Biochemist: The target is a bacterial nucleotidyltransferase domain-containing protein: MTDLIHRTALDLPPEEWKKYQPIQAILQRQSATHSQLERRRKQALRVARQAAELLRKEFDAKKVMLFGSLAIPGNFTLWSDIDLAVFGVPADRFYAAVAAITGLSAEFKVDLIDAETCKASLRDAIDQDGIAL

The starting antibody Fv, with its heavy (HC) and light (LC) chains each numbered sequentially, is: VH: EVQLVESGGGLVQPGGSLRLSCAASGFTIYDDPIHWVRQAPGKGLEWVASIRLYVDEISYADSVKGRFTISADTSKNTAYLQMNSLRAEDTAVYYCARQYGNTDLYWGQGTLVTVSS VL: DIQMTQSPSSLSASVGDRVTITCRASQSIFSFLAWYQQKPGKAPKLLIYSATKLESGVPSRFSGSRSGTDFTLTISSLQPEDFATYYCQQSLNNELTFGQGTKVEIK

The two are predicted to dock like this:
Amino acid sequence: MTDLIHRTALDLPPEEWKKYQPIQAILQRQSATHSQLERRRKQALRVARQAAELLRKEFDAKKVMLFGSLAIPGNFTLWSDIDLAVFGVPADRFYAAVAAITGLSAEFKVDLIDAETCKASLRDAIDQDGIAL
Amino acid sequence: EVQLVESGGGLVQPGGSLRLSCAASGFTIYDDPIHWVRQAPGKGLEWVASIRLYVDEISYADSVKGRFTISADTSKNTAYLQMNSLRAEDTAVYYCARQYGNTDLYWGQGTLVTVSS
Amino acid sequence: DIQMTQSPSSLSASVGDRVTITCRASQSIFSFLAWYQQKPGKAPKLLIYSATKLESGVPSRFSGSRSGTDFTLTISSLQPEDFATYYCQQSLNNELTFGQGTKVEIK
């Protein structure tokens, strides 16, 4: 958003057109970046739902919660991870569940925590801001 | 600050149709799930349907599947419940409720639907 | 399908009494349970969320607890304004289920 803000190219001498970005083009690039972010958010949500289905089907998960920046409207970035919390996966199968969802997507890092054993402060945040999948 | 105002209730004959509206303010229905919950006269609470726009998910109770359709118009910040093929057992006060966080429901005042000859 | 069995269906108590209402889930729902108070002609009001957490503005005489699939709402010292019907509600899956309700009446 720090590109120069100037008159449109049509308002300048011809030889100056090639050296600036008009404010309209800057605003259009910001709008395109916003659209890129929304597309990536929807891709992240699709991967999160696929992970939840895998956890339920293969690992008997009873509840899968999305948390972190993807779960909070307005907090998602192009570099955000997918953060999941799971309920009902037996402790001796949790490591296998992590391994299974780690390989699910090349585009997103998918982090998994065991909601039944995590710190109370994290559990409170999941309860407050999490999204059930 | 947060308000939910239901409207569209009334008297309708069996087999008829009715559309309920839930106008929301103080939050956006894109971010927070909206539920419809009904209560027949003198009875308990029964969940009917949910719309969760942020994650593109809609759910229905078995008792209304195929007859009711939940929808939303984000430009009006309003959720709707289209009720078709109404039956006497659909007679109830219909509440819309905003879900904040994972379990917190905040309720509107309700609108009465009476299905009777 | 998750069933919530609430007991008792009604009770009579005096001001100052300790009141206990129980909800049993048909399967594990972890802490995905809320308690609501409803007065006649009014919408339900949230009391307890996440099984044990007190909603802002709710008096501290209300508390929630969990033991396995059994959930308890306790009113430590019943007040005149506490006469109402109480409901539990599960949110483990995206299909919410309410208990049948417990009517608390003054003696």

Every structure and binding outcome here is predicted rather than measured.

What happens with HC p.Gly101Leu / LC p.Leu92Glu?

Structural biologist: Predicted affinity falls sharply. In the starting design, our reference, HC Gly101 grazes target Asp127 and Gln128, while LC Leu92 holds target Lys63 through packing and a backbone hydrogen bond. The mutant cannot be placed reliably, so its contacts offer no explanation.

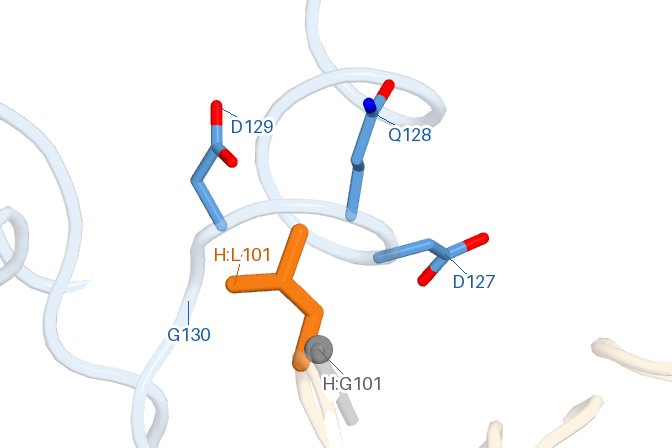
HC p.Gly101Leu is overlaid on the earlier pose near target Asp127 to Gly130, with the old residue gray, the new orange and the target's blue. Each close-up shows one of several predicted models, with close polar atoms joined by dashes; only those that persist from model to model count as bonds in the text.

Biochemist: And HC p.Tyr30His / LC p.Ser50Arg / LC p.Asn93Glu?

Structural biologist: That is expected to be a weaker binder. LC Arg50 gains a salt bridge to target Asp127, but HC His30 loses tyrosine's hydrogen bonds to target Glu38 and Arg41, perhaps through shorter reach. LC position 93 makes no stable contact either way.

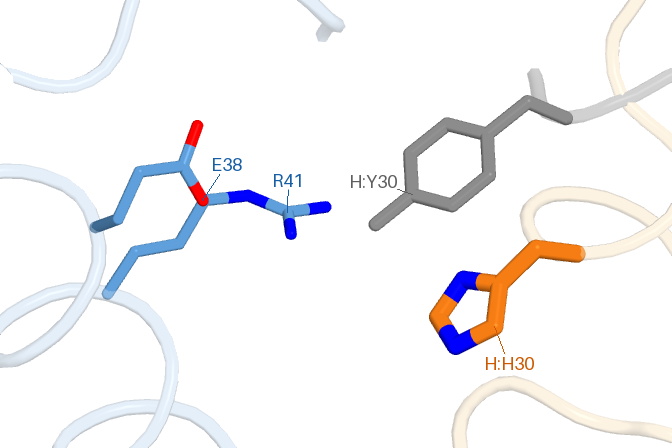
HC p.Tyr30His appears with target Glu38 and Arg41.

Biochemist: What about HC p.Asp104Arg?

Structural biologist: Predicted affinity rises, making this the reference. The aspartate has no lasting partner, whereas arginine hydrogen-bonds to target Gln128, which HC Tyr100 now engages too. A long, positive side chain plausibly suits this acidic stretch of the target.

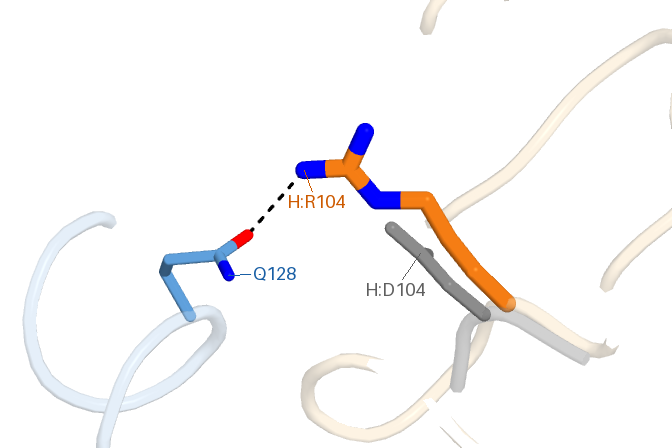
HC p.Asp104Arg is shown with target Gln128.

Biochemist: How does HC p.Arg52Leu / HC p.Tyr54His / LC p.Ser50Thr fare?

Structural biologist: It is computed to be strongly unfavorable. HC Leu52 cannot make arginine's hydrogen bond to the target Ala132 backbone. HC His54 bonds there instead, but gives up tyrosine's packing against target Arg41 and Pro73. LC Thr50 touches target Asp127 without serine's hydrogen bond. Any of these losses could contribute.

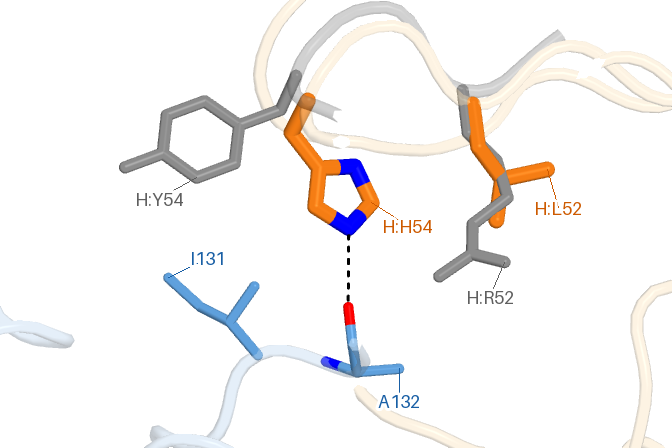
HC p.Arg52Leu / HC p.Tyr54His appears near target Ile131 and Ala132, with the old binder overlaid on the new pose.

Biochemist: What does HC p.Asp32Tyr do?

Structural biologist: Predicted affinity is essentially unchanged, so the reference stays. Neither side chain settles against the target here.

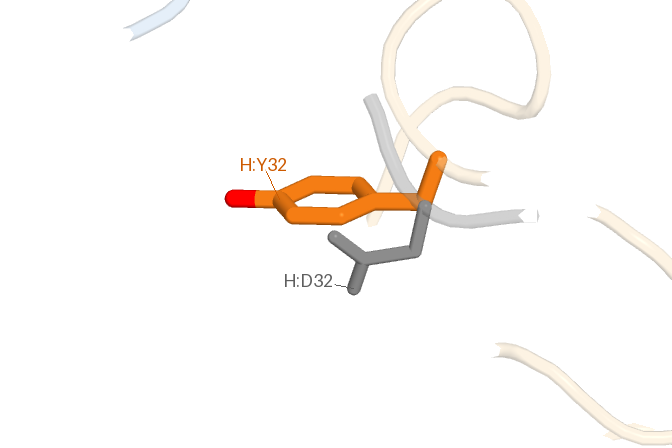
HC p.Asp32Tyr is shown with no target residue close enough to draw.

Biochemist: And HC p.Gly101Lys?

Structural biologist: Predicted affinity falls. Unlike glycine, lysine lies against target Gln128 and Asp129, bonding to the latter's backbone. Elsewhere, however, links to target Glu38, Arg41 and Lys42 break, suggesting that accommodating it disturbs the other HC loops.

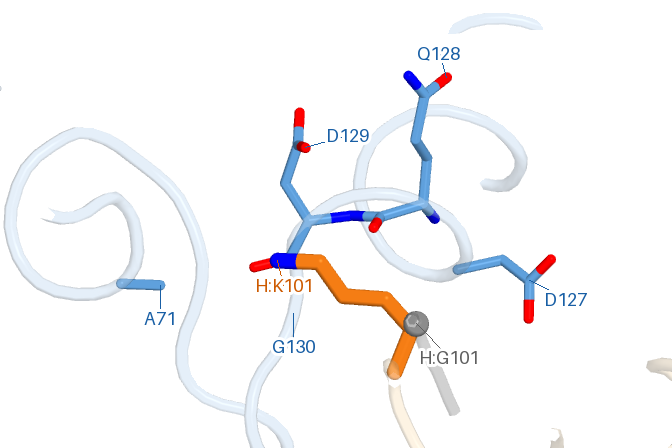
HC p.Gly101Lys is drawn with target Ala71 and Asp127 to Gly130.

Biochemist: What comes of HC p.Val55Ile / LC p.Ser31Asp?

Structural biologist: This mutant is expected to be a stronger binder and becomes the reference. HC Ile55 keeps valine's contacts with target Arg49 and Ile131 and also reaches hydrophobic target Leu45. LC Asp31 replaces an unengaged serine and forms a salt bridge with target Arg123. Either swap, or both, could be responsible.

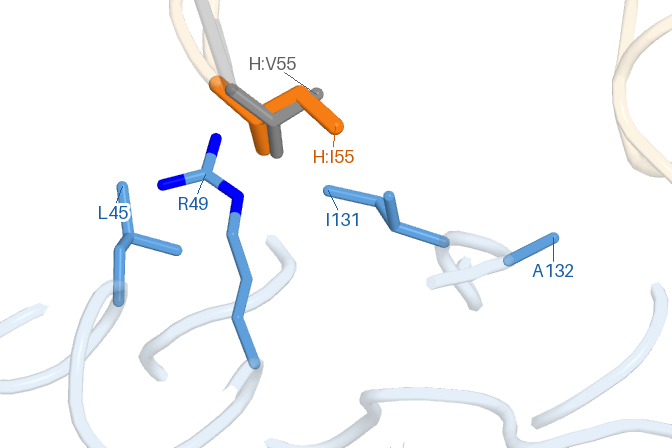
HC p.Val55Ile sits among target Leu45, Arg49, Ile131 and Ala132.

Biochemist: How about HC p.Tyr100Lys / HC p.Asn102Ile / LC p.Asn94Lys?

Structural biologist: The combination is computed to be unfavorable. HC Lys100 trades contact with target Gln128 for a salt bridge to target Asp129. HC Ile102 still meets target Met65 but loses asparagine's bond to the target Asp127 backbone, and LC Lys94 finds no partner. HC Tyr54 also slips off target Ala71 and Pro73, which may matter.

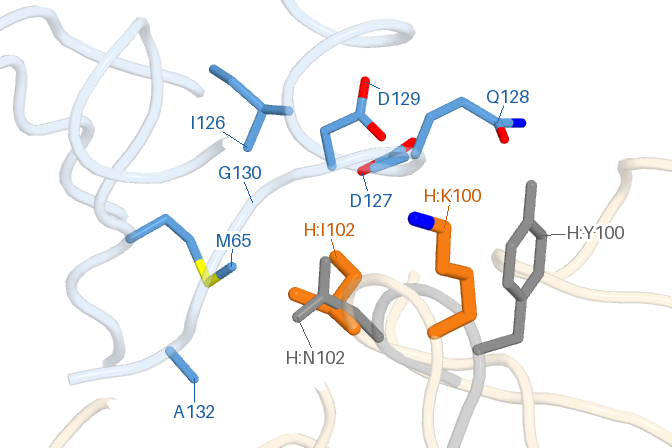
HC p.Tyr100Lys / HC p.Asn102Ile appears with target Met65 and Ile126 to Gly130.

Biochemist: And HC p.Arg104Tyr / LC p.Phe32Thr?

Structural biologist: Expect a much weaker binder. LC Phe32 rests against target Lys63 and Phe87, while the smaller threonine only brushes that lysine. HC Tyr104 loses arginine's now marginal contact with target Gln128. Lost aromatic packing is a likely cause, though not an isolated one.

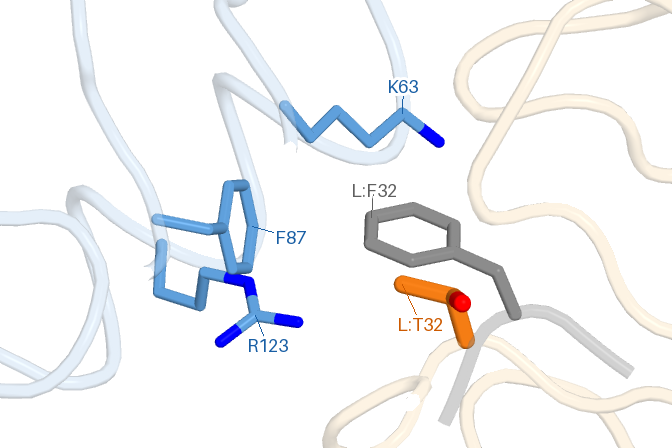
LC p.Phe32Thr is shown with target Lys63, Phe87 and Arg123.

Biochemist: What about HC p.Gly101Gln?

Structural biologist: It is computed to be about neutral and is not kept. Glutamine leans on target Gln128, but HC Tyr100 lets go of that same residue, so the changes may cancel.

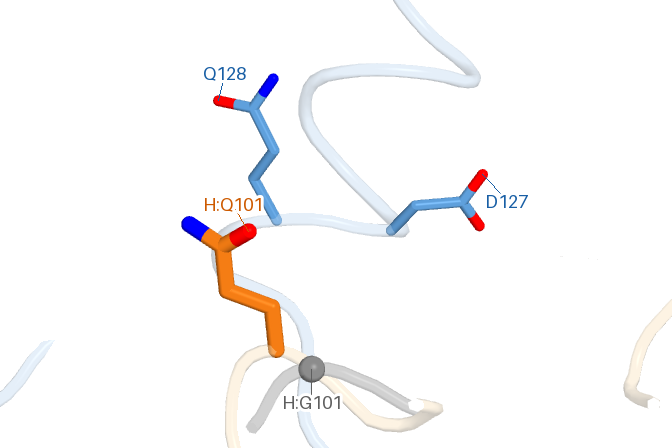
HC p.Gly101Gln lies beside target Asp127 and Gln128.

Biochemist: How does LC p.Asp31Glu / LC p.Phe32Trp compare?

Structural biologist: Predicted affinity falls. The salt bridge to target Arg123 survives, and tryptophan keeps phenylalanine's partners while adding target Asp127. These contacts don't explain the decline.

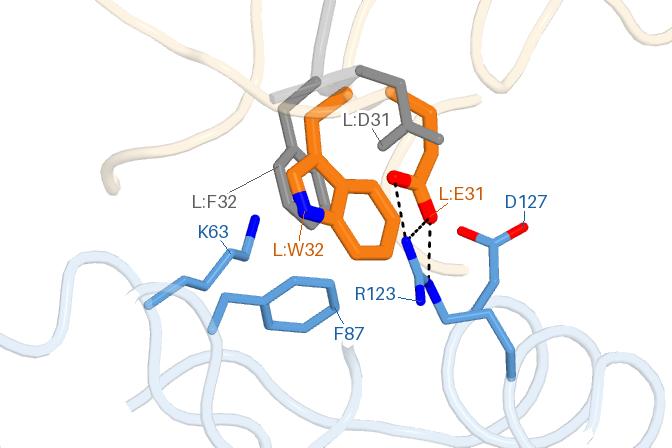
LC p.Asp31Glu / LC p.Phe32Trp appears with target Lys63, Phe87, Arg123 and Asp127.

Biochemist: And HC p.Ile55Trp / LC p.Leu92Gln?

Structural biologist: Together they are computed to be highly unfavorable. HC Trp55 additionally reaches target Leu66 and Ala71, and LC Gln92 adds a bond to the target Lys62 backbone. But HC Arg52 loses target Ala132, and HC Tyr54 loses target Ala71 and Ile131. The bulky indole may displace its neighbors.

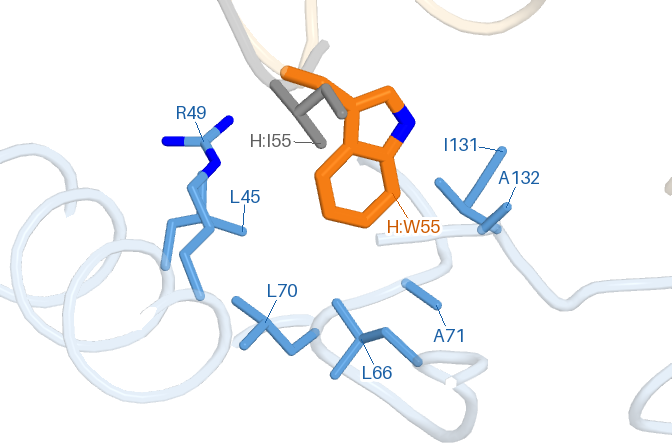
HC p.Ile55Trp is drawn with target Leu45, Arg49, Leu66, Ala71 and Ile131.

Biochemist: What follows from HC p.Ile58Thr / HC p.Arg104Asp / LC p.Asn93Asp?

Structural biologist: Predicted affinity falls steeply. None of the new residues holds the target, and the pose shifts, pulling HC Tyr30 and HC Tyr54 off target Arg41. Restoring HC Asp104 undoes an earlier gain, although the other swaps may contribute.

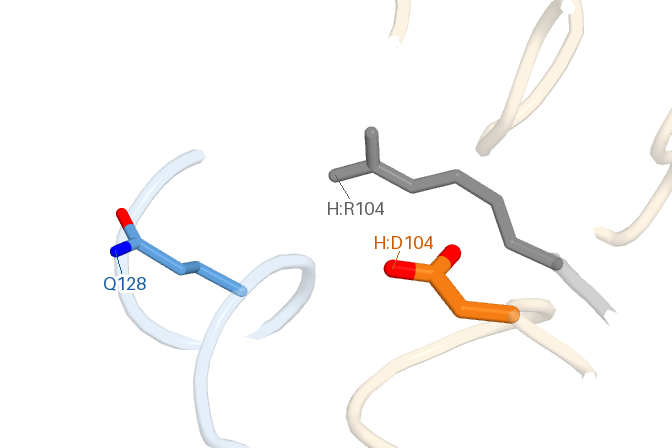
HC p.Arg104Asp is shown with target Gln128.

Biochemist: What about HC p.Tyr54Phe / HC p.Asp56Tyr / HC p.Asn102Leu?

Structural biologist: Predicted affinity holds roughly level, and the reference stands. HC Phe54 retains most ring packing but lacks the hydroxyl that bonds to the target Leu70 backbone. HC Tyr56 exchanges a salt bridge with target Lys42 for packing and hydrogen bonds to target Glu38 and Arg41. HC Leu102 packs more widely than asparagine, yet the added contacts bring no net predicted gain.

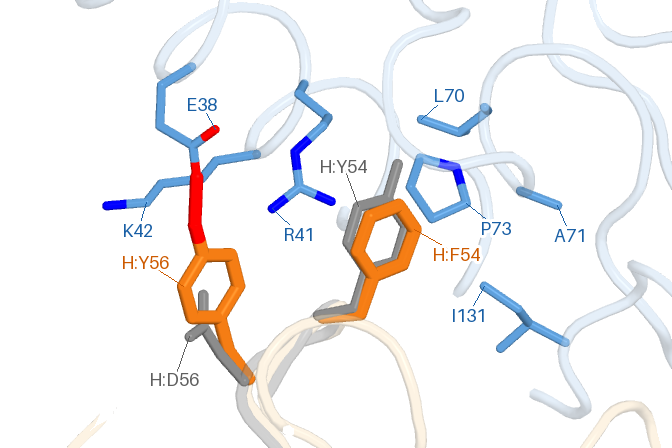
HC p.Tyr54Phe / HC p.Asp56Tyr appears with target Glu38, Arg41, Lys42, Leu70 and Pro73.

Biochemist: And HC p.Tyr100Lys / HC p.Asn102Gln?

Structural biologist: Binding is expected to be similar, so neither is kept. HC Lys100 loses tyrosine's hold on target Gln128, while HC Gln102 adds a bond to the target Gly130 backbone, possibly compensating.

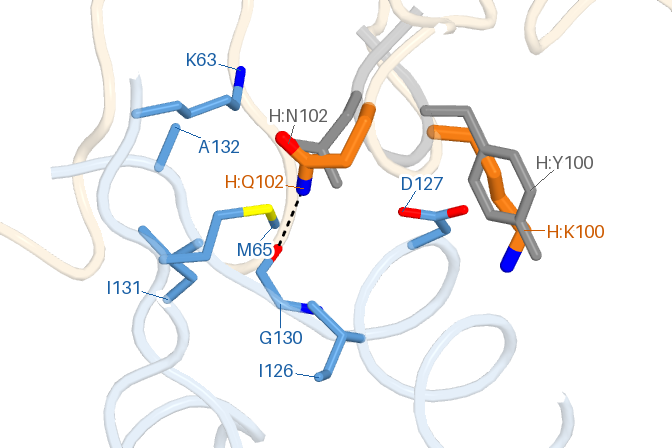
HC p.Tyr100Lys / HC p.Asn102Gln is drawn with target Met65, Asp127 and Gly130.

Biochemist: How does HC p.Asp32Tyr / HC p.Tyr100Lys / HC p.Asn102Gly fare?

Structural biologist: It is computed to be favorable and becomes the reference. In a shifted pose, the previously unengaged HC position 32 meets target Pro73 and Ile131, and HC Lys100 leaves target Gln128 to pair with target Asp129. HC Gly102 only skims target Met65 and Asp127, asparagine's former partners. Glycine may make room for the shift, since the other two swaps appear earlier without a gain, but its effect is not isolated.

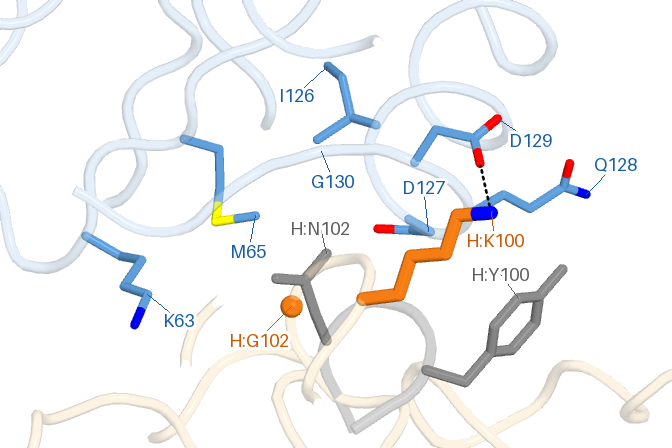
HC p.Tyr100Lys / HC p.Asn102Gly appears with target Met65 and Ile126 to Gly130.

Biochemist: What about HC p.Asp31Leu / HC p.Gly102Arg?

Structural biologist: A weaker binder is expected. HC Leu31 forfeits a salt bridge to target Arg41. HC Arg102 gains one with target Asp127 but approaches target Arg123, where like charges may repel. HC Tyr32 also loses its packing.

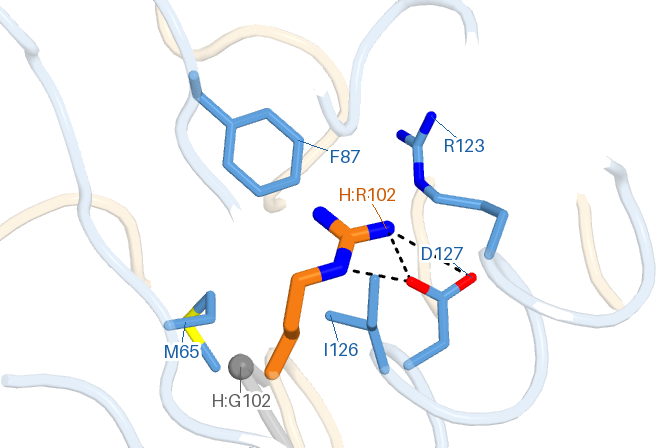
HC p.Gly102Arg is shown with target Met65, Phe87, Arg123 and Asp127.

Biochemist: Which design comes out best overall?

Structural biologist: The one carrying HC p.Asp32Tyr / HC p.Val55Ile / HC p.Tyr100Lys / HC p.Asn102Gly / HC p.Asp104Arg / LC p.Ser31Asp, expected to be a far stronger binder than the start: VH: EVQLVESGGGLVQPGGSLRLSCAASGFTIYDYPIHWVRQAPGKGLEWVASIRLYIDEISYADSVKGRFTISADTSKNTAYLQMNSLRAEDTAVYYCARQKGGTRLYWGQGTLVTVSS VL: DIQMTQSPSSLSASVGDRVTITCRASQSIFDFLAWYQQKPGKAPKLLIYSATKLESGVPSRFSGSRSGTDFTLTISSLQPEDFATYYCQQSLNNELTFGQGTKVEIK

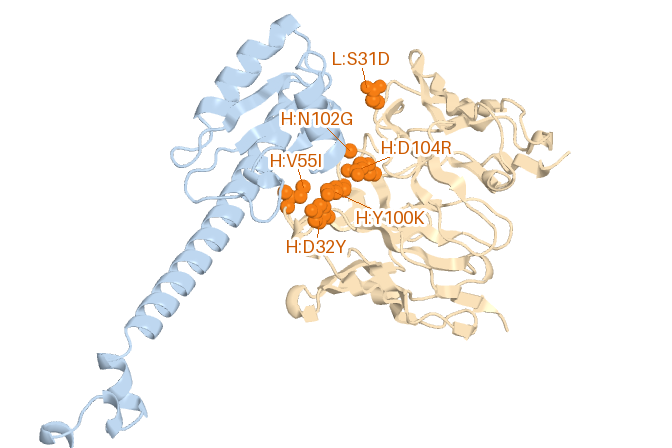
The whole complex shows the target in pale blue and the binder in pale orange, with side chains that differ from the start as orange spheres.

Biochemist: So what does this target want from a binder?

Structural biologist: The predictions favor complementary charges: HC Lys100 and LC Lys53 against target Asp129, Asp124 and Asp127, and HC Asp31, HC Glu57 and LC Asp31 against target Arg41, Arg49 and Arg123. HC Arg104, beside target Gln128, is the only gain traced to a single swap.

They also favor aromatic rings at HC positions 32 and 54 around target Ile131, a medium-sized hydrophobic residue at HC position 55, and LC Phe30 and LC Phe32 against target Phe87. Hydrogen bonds tie HC Arg52 to the target's terminal backbone, and the backbones of LC Ser91 and LC Leu92 to target Lys63. Glycine suits HC positions 101 and 102, although glutamine is tolerated at the former.

They disfavor lysine at HC position 101 and aspartate at HC position 104. With less certainty, because the swaps come in groups, they also argue against HC Leu52, HC His54, HC Trp55, HC Leu101, HC Arg102 and replacing LC Phe32 with threonine or tryptophan.